# Nanobody variants against a STAS domain-containing protein

The nanobody covers the face of a helix and a neighbouring strand on its target, a STAS domain-containing protein. CDR1, CDR2 and part of the framework meet the helix, while CDR3 runs along the strand.

Target sequence: MGKFILKTDSAKKIVNIELEGTFTEEDGLKSIQAYQETINPITPSEYLLDIDCRKLNVTAPDVVPLLEGCFLMFKKDGFDKVKLTLESNPVLKMQLARLGRKAGLENLDIISL

Starting nanobody: EVQLLESGGGEVQPGGSLRLSCAASGFDFSSSLMSWYRQAPGKQREWVSTINSFGLAGYAESVKGRFTISRDNAKNTLYLQMSSLRAEDTAVYYCAKGRVTYSFNFGTDDNDYWGQGTLVTVKP

Structure prediction before any mutation:
């Protein structure tokens, strides 16, 4: 079981996303709809995209392809900075940093706690 | 006022194809998340496919590669092209309209309107 939360702080220019548990493809499509509706009326280049994945189940086989697809989307949208917070996982951090560079997402900051 | 009317169901041999349609009215179709679900006799309703308002589509593993969801916003119509049909695809197929939610637990039913369903029977 999992959870998705998206909030915007227009005063601080932050879009906050929290992801927990294991995504299904159906749930991912709902999350992407919410994301796209959120960024439609704003100028993403003025915003920090702050994503908390500390409770995301990273052992699921689709997590890395999902995050790579998200990186391509974030690159297209042009955020000022993208921050991604993980549970301590140095191997995954290095893998995702490589995928972010491959997607051209040069302002990706991955925090592994 | 919201209406979803499925059509295109019928009997088909294994390996055959059908195209389902869902005619929508009473809401802004082009901005809506739209889904197909199915329910076989004695089973729980299961997700088949979703297409969002931006054209991104996803599929249940059991139908991936065989079914294609699409939408025609000019005609307010949702489609499901089914190919390589199998006996286990026999079910009543439902069209559903979702609402956008910004905070949800996974597996939550965020569909606020449902069609009456159309029966697909794949002969053994």
């Amino acid at each position: 079981m999992g959870k998705f939360i998206l909030k915007t702080d227009s005063a601080k220019k932050i879009v906050n996303i929290e992801l927990e548990g294991t995504f299904t493809e159906e749930d991912g499509l709902k999350s992407i709809q919410a994301y796209q509706e959120t960024i439609n009326p704003i100028t993403p280049s003025e915003y920090l995209l702050d994503i908390d994945c500390r409770k995301l189940n990273v052992t699921a086989p689709d997590v890395v392809p999902l995050l790579e697809g998200c990186f391509l989307m974030f690159k297209k949208d042009g955020f000022d900075k993208v921050k991604l917070t993980l549970e301590s996982n140095p191997v995954l951090k290095m893998q995702l940093a490589r995928l972010g560079r491959k997607a051209g997402l040069e302002n990706l900051d991955i925090i592994s706690l | 006022e919201v209406q979803l009317l499925e059509s295109g169901g019928g009997e088909v041999q294994p390996g055959g194809s059908l195209r389902l349609s869902c005619a929508a009215s009473g809401f802004d179709f082009s901005s809506s998340l739209m889904s197909w679900y199915r329910q076989a006799p004695g089973k729980q309703r299961e997700w088949v496919s979703t297409i969002n308002s931006f054209g991104l589509a996803g599929y249940a593993e059991s139908v991936k590669g065989r079914f294609t969801i699409s939408r025609d916003n000019a005609k307010n119509t949702l489609y499901l092209q089914m190919s390589s049909l199998r006996a286990e695809d026999t079910a009543v197929y439902y069209c559903a309209k979702g609402r956008v939610t910004y905070s949800f637990n996974f597996g939550t039913d965020d569909n606020d309107y449902w069609g009456q369903g159309t029966l697909v029977t794949v002969k053994p």

All structures and outcomes here are predictions, with no binding measurements behind them. Each variant is built on and compared with the working design, the best so far, which is replaced only where stated. Changes are always in the nanobody, and numbering is sequential along each chain.

## Y102W

In CDR3, Y102 pairs its backbone with target L6 and rests against A34. What does tryptophan do here?

Prediction: Computed binding goes down. The backbone bond survives but the A34 contact goes, perhaps because the double ring fits awkwardly.

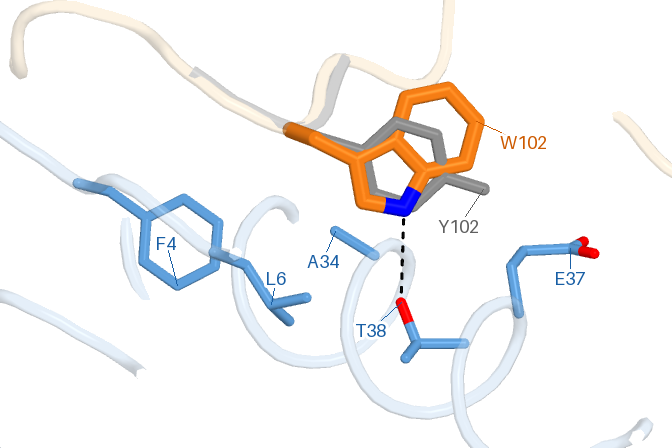
Y102W beside target L6 and A34, with the old side chain gray, the new one orange and target residues blue. Here and below, any dashes link polar atoms that lie close in one sampled model; some don't hold up in repeat predictions, and the text doesn't count them.

## G58N

G58 in CDR2 grazes target E25 and L29. What if it becomes asparagine?

Prediction: Predicted affinity falls sharply, and no reliable complex emerges. A side chain probably crowds the helix here.

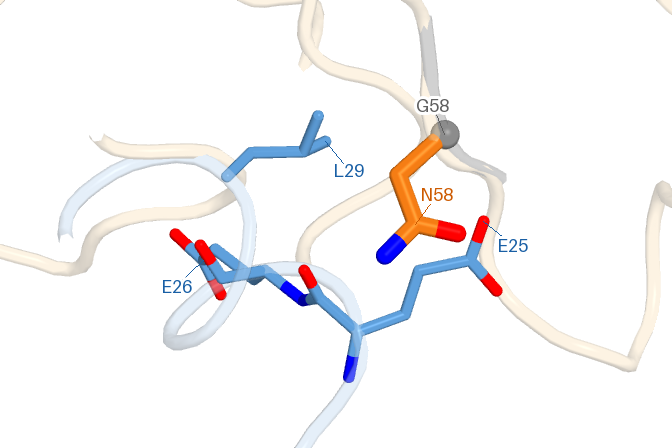
G58N overlaid on the earlier pose, near target E25, E26 and L29.

## F104L

F104 in CDR3 shares a backbone hydrogen bond with target F4 and lies against F4 and K30. How does leucine compare?

Prediction: Computed binding goes far down, leaving the pose uncertain. Hydrophobic character alone seems insufficient.

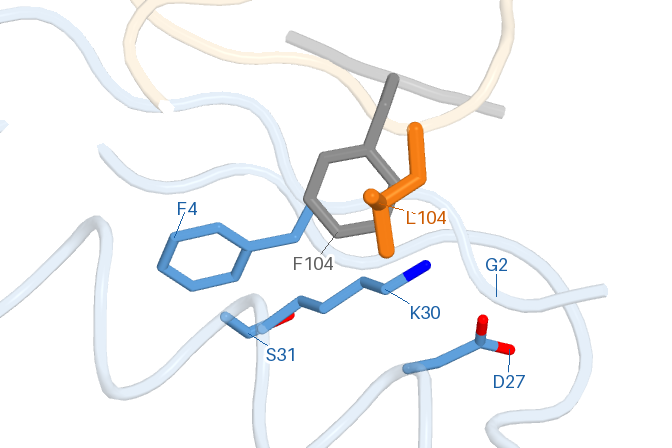
F104L among target F4, K30 and S31.

## F106E+D110E

In CDR3, F106 bonds to the backbone of target G2 and contacts G2, K3, F4, T22, F23 and D27, while D110 forms a salt bridge with K30. What happens with glutamate at both?

Prediction: Predicted affinity falls steeply, with no dependable pose. Charge near the target's aromatic rings or a disturbed salt bridge could be responsible.

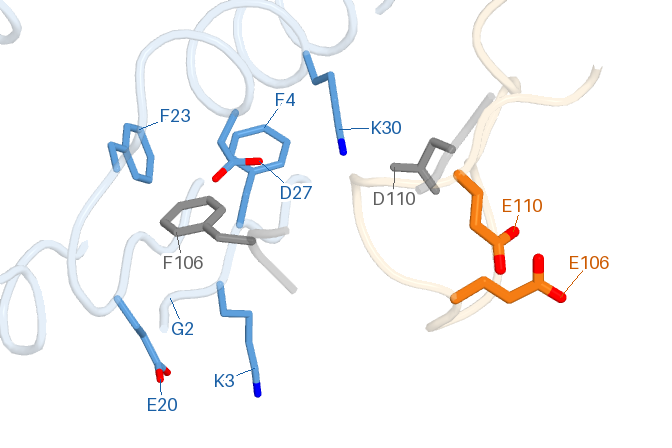
F106E+D110E overlaid on the earlier pose, near target F4, F23, D27 and K30.

## S53E+F106M

S53 in CDR2 hydrogen-bonds to target Q33 through both backbone and side chain, and F106 covers the patch around target F4 and F23. How do glutamate and methionine fare?

Prediction: Computed binding goes down heavily, and the placement is unresolved. Glutamate may be too long to reproduce serine's bond, but neither change is tested alone.

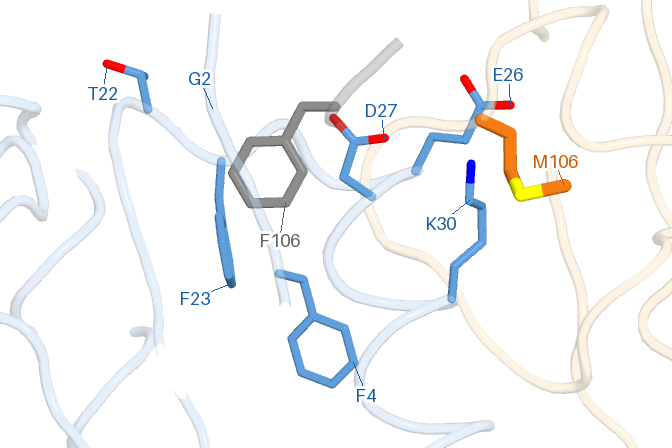
F106M overlaid on the earlier pose, near target F4, T22 and F23.

## Y59E+Y102M

The backbone of Y59 in CDR2 bonds to target E25, while Y102 meets target L6 and A34. What comes of replacing both tyrosines?

Prediction: Predicted affinity rises, and this becomes the working design. E59 only brushes E25, while M102 keeps the old contacts and adds packing against L6. Flexible methionine may fit better, though either change could supply the gain.

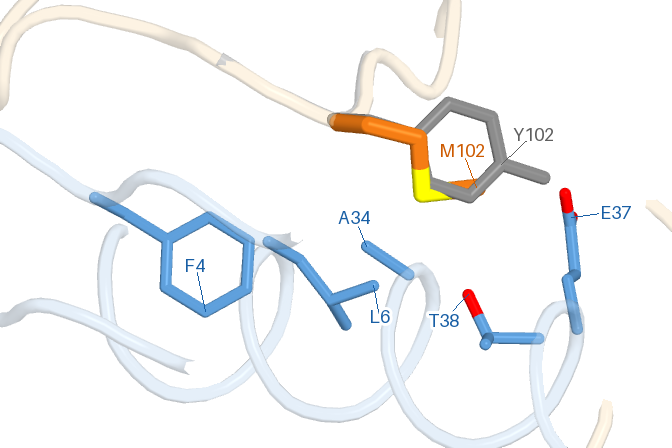
Y102M beside target L6 and A34.

## F104I

F104, still backbone-paired with target F4, now touches target F4, K30 and S31. What does isoleucine do?

Prediction: Predicted affinity falls a long way, without a trustworthy pose. As with leucine, a branched hydrocarbon may be the wrong shape.

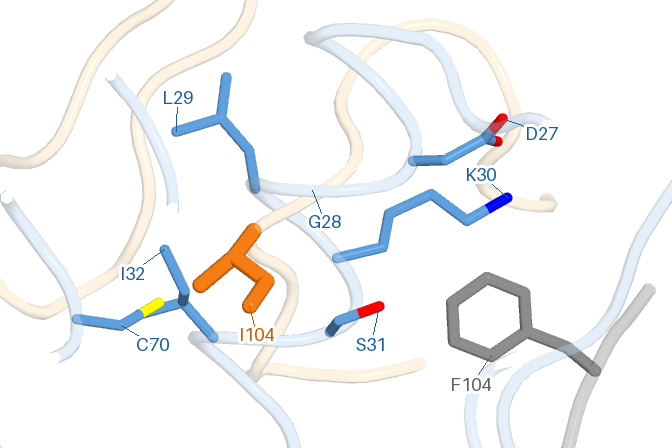
F104I overlaid on the earlier pose, near target D27, K30 and S31.

## N52T

N52 in CDR2 leans on target Q33. What about threonine?

Prediction: Computed binding goes up, so N52T joins the working design. T52 touches both L29 and Q33, and nanobody F54 trades target Q33 for I32. Threonine's methyl group plausibly suits this nonpolar stretch of helix.

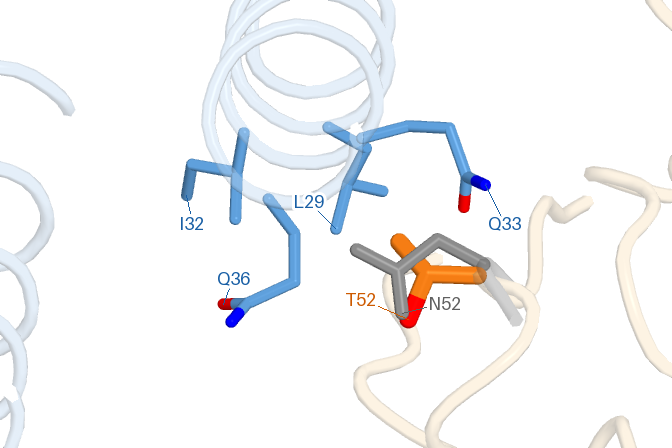
N52T facing target L29, I32 and Q33.

## G58V

G58 makes only glancing contact with target E25 and L29. How does valine fare?

Prediction: Predicted affinity falls. V58 presses against both, but nanobody W47 loses target E25 and F106 loses target T22, suggesting that the added bulk shifts the binder.

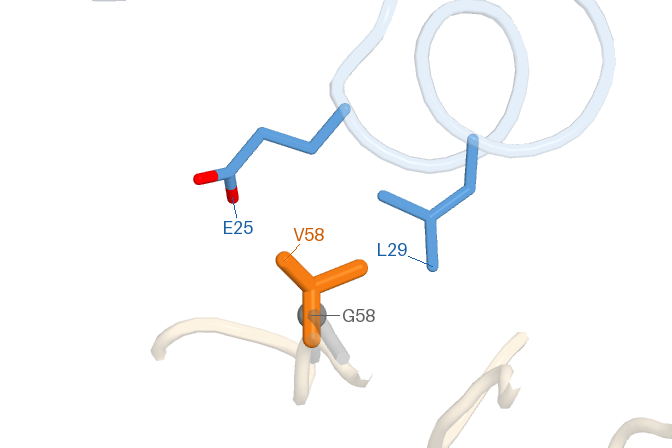
G58V beside target E25 and L29.

## S103R

S103 in CDR3 skims target F4 and I5. What does arginine bring?

Prediction: Computed binding stays about level. R103 lies against I5 but approaches the positive target K7, so repulsion may cancel the extra packing.

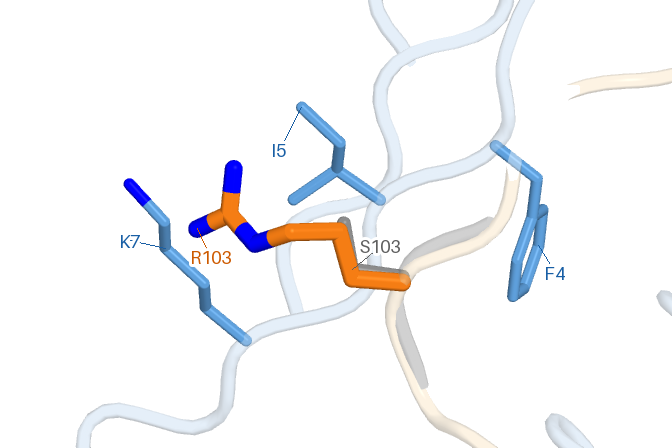
S103R near target F4, I5 and K7.

## L56R

L56 in CDR2 sits against target L29 and I32. What if it becomes arginine?

Prediction: Predicted affinity hardly moves. R56 retains only I32, which nanobody F54 stops touching. Arginine's hydrocarbon stem may partly stand in for leucine.

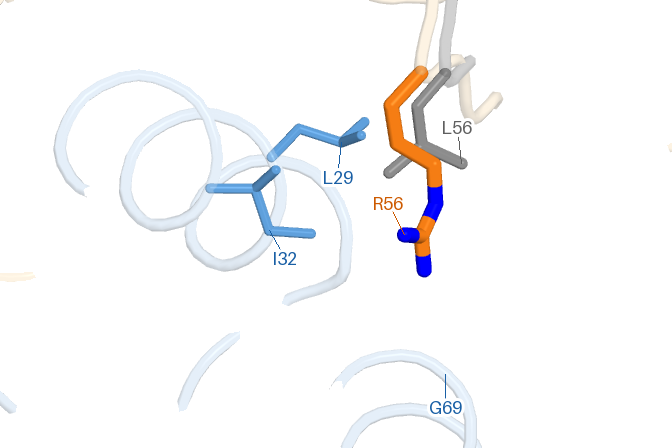
L56R near target L29 and I32.

## F106W

F106 spans target G2, K3, F4, T22, F23 and D27. How does a larger ring compare?

Prediction: Computed binding is essentially unchanged. W106 adds contacts with target L19 and S31 and hydrogen bonds to the backbones of K3 and E20. The contacts do not explain why no gain follows.

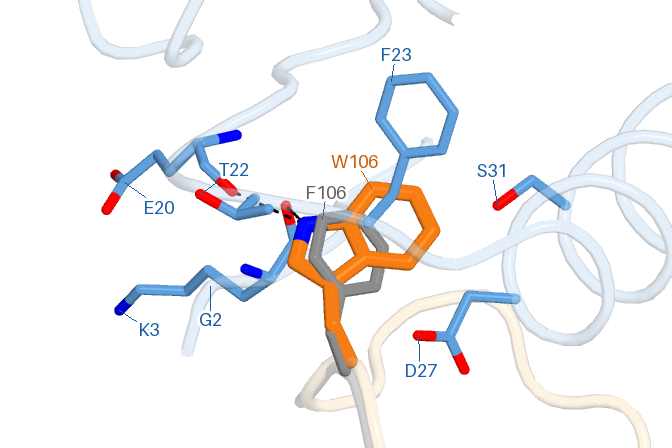
F106W among target K3, E20, F23 and S31.

## M102E

M102 pairs with the backbone of target L6 and touches L6 and A34. What does glutamate do?

Prediction: Predicted affinity holds roughly steady. E102 keeps only the backbone bond, which suggests that methionine's packing is dispensable.

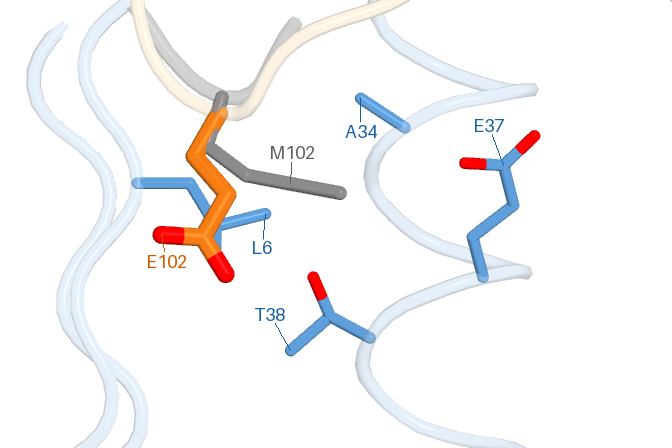
M102E beside target L6, A34 and E37.

## L33V+V100T

L33 in CDR1 contacts target K30 and Q33, and V100 in CDR3 contacts Q33 and A34. What follows when both change?

Prediction: Computed binding goes down sharply, and no clear pose remains. Valine may fall short of the helix, or threonine's hydroxyl may be poorly accommodated; the effects cannot be separated.

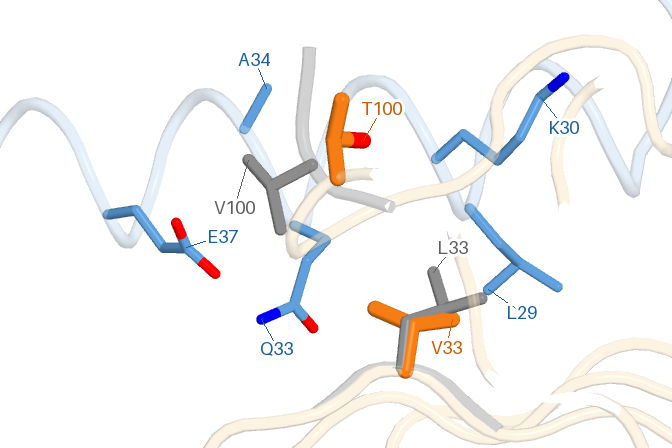
L33V+V100T overlaid on the earlier pose, near target K30, Q33 and A34.

## F106D

F106 bonds to the backbone of target G2 and covers the patch around F4, F23 and D27. How does a small acid fare?

Prediction: Predicted affinity is about the same. D106 merely brushes target K3, and other CDR3 contacts with target A34 and S31 disappear. Nanobody N105 may compensate by touching target M1 and G2 and bonding to the G2 backbone.

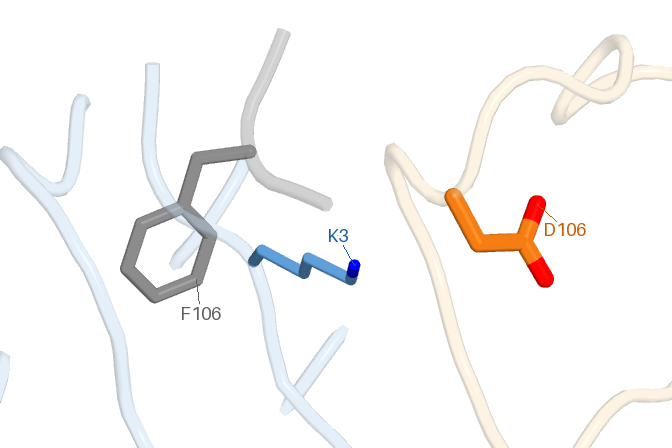
F106D near target K3, with the old binder overlaid on the new pose.

## F54T+G58I

F54 in CDR2 lies on target I32 and Q36, while G58 scarcely reaches E25 and L29. What do threonine and isoleucine do?

Prediction: Predicted affinity falls steeply, with no credible pose. Crowding at 58 would match the other variants there, though losing the F54 ring may contribute.

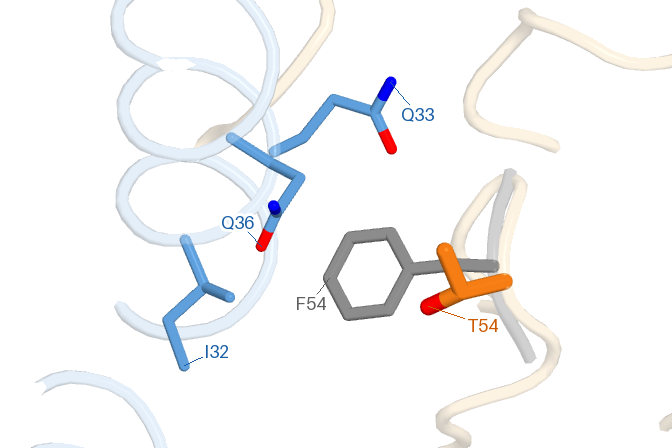
F54T overlaid on the earlier pose, near target I32, Q33 and Q36.

## F104N

F104 pairs with the backbone of target F4 and contacts target F4, K30 and S31. What happens with asparagine?

Prediction: Computed binding goes up, and F104N enters the working design. N104 keeps the pairing, touches K3 and F4, and hydrogen-bonds to the backbones of target G2 and F4. Nanobody F106 loses its G2 bond, and V100 and M102 leave target A34. The amide's bonds, which leucine and isoleucine side chains cannot make, probably outweigh these losses.

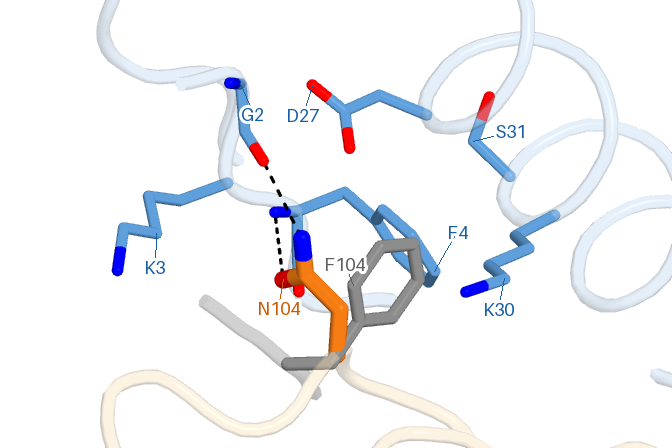
F104N beside target G2, K3 and F4.

## N52T+Y59E+Y102M+F104N

The best design carries these four changes. Its predicted affinity is far above that of the starting nanobody, and its interface is modelled with confidence.

Final nanobody: EVQLLESGGGEVQPGGSLRLSCAASGFDFSSSLMSWYRQAPGKQREWVSTITSFGLAGEAESVKGRFTISRDNAKNTLYLQMSSLRAEDTAVYYCAKGRVTMSNNFGTDDNDYWGQGTLVTVKP

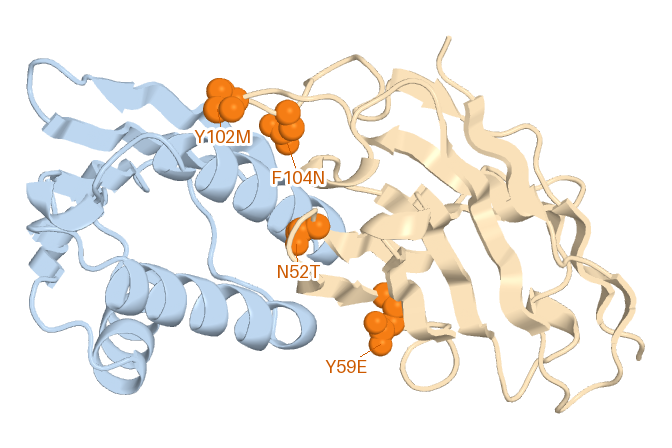
The whole final complex, with the target pale blue, the nanobody pale orange and the changed side chains as orange spheres.

What does this target want from a binder?

Along the strand, the predictions favor backbone pairing from nanobody positions 102 and 104 to target L6 and F4. Asparagine, able to bond to the strand's edge, is preferred at 104. Position 102 accepts methionine or glutamate, and 106 tolerates both tryptophan and aspartate, at least alongside F104.

On the helix, they favor threonine at 52 and glycine at 58. Nonpolar L33, F54 and L56 of the nanobody cover the stretch from target L29 to Q36, although 56 also accepts arginine. Polar links run from nanobody S53 to target Q33, Y37 to E26, K64 to E25 and D110 to K30, none tested in isolation.

The predictions argue against added bulk at 58, tryptophan at 102, and leucine or isoleucine at 104. They also disfavor F106E+D110E, S53E+F106M, L33V+V100T and F54T+G58I as pairs, without settling each change's share.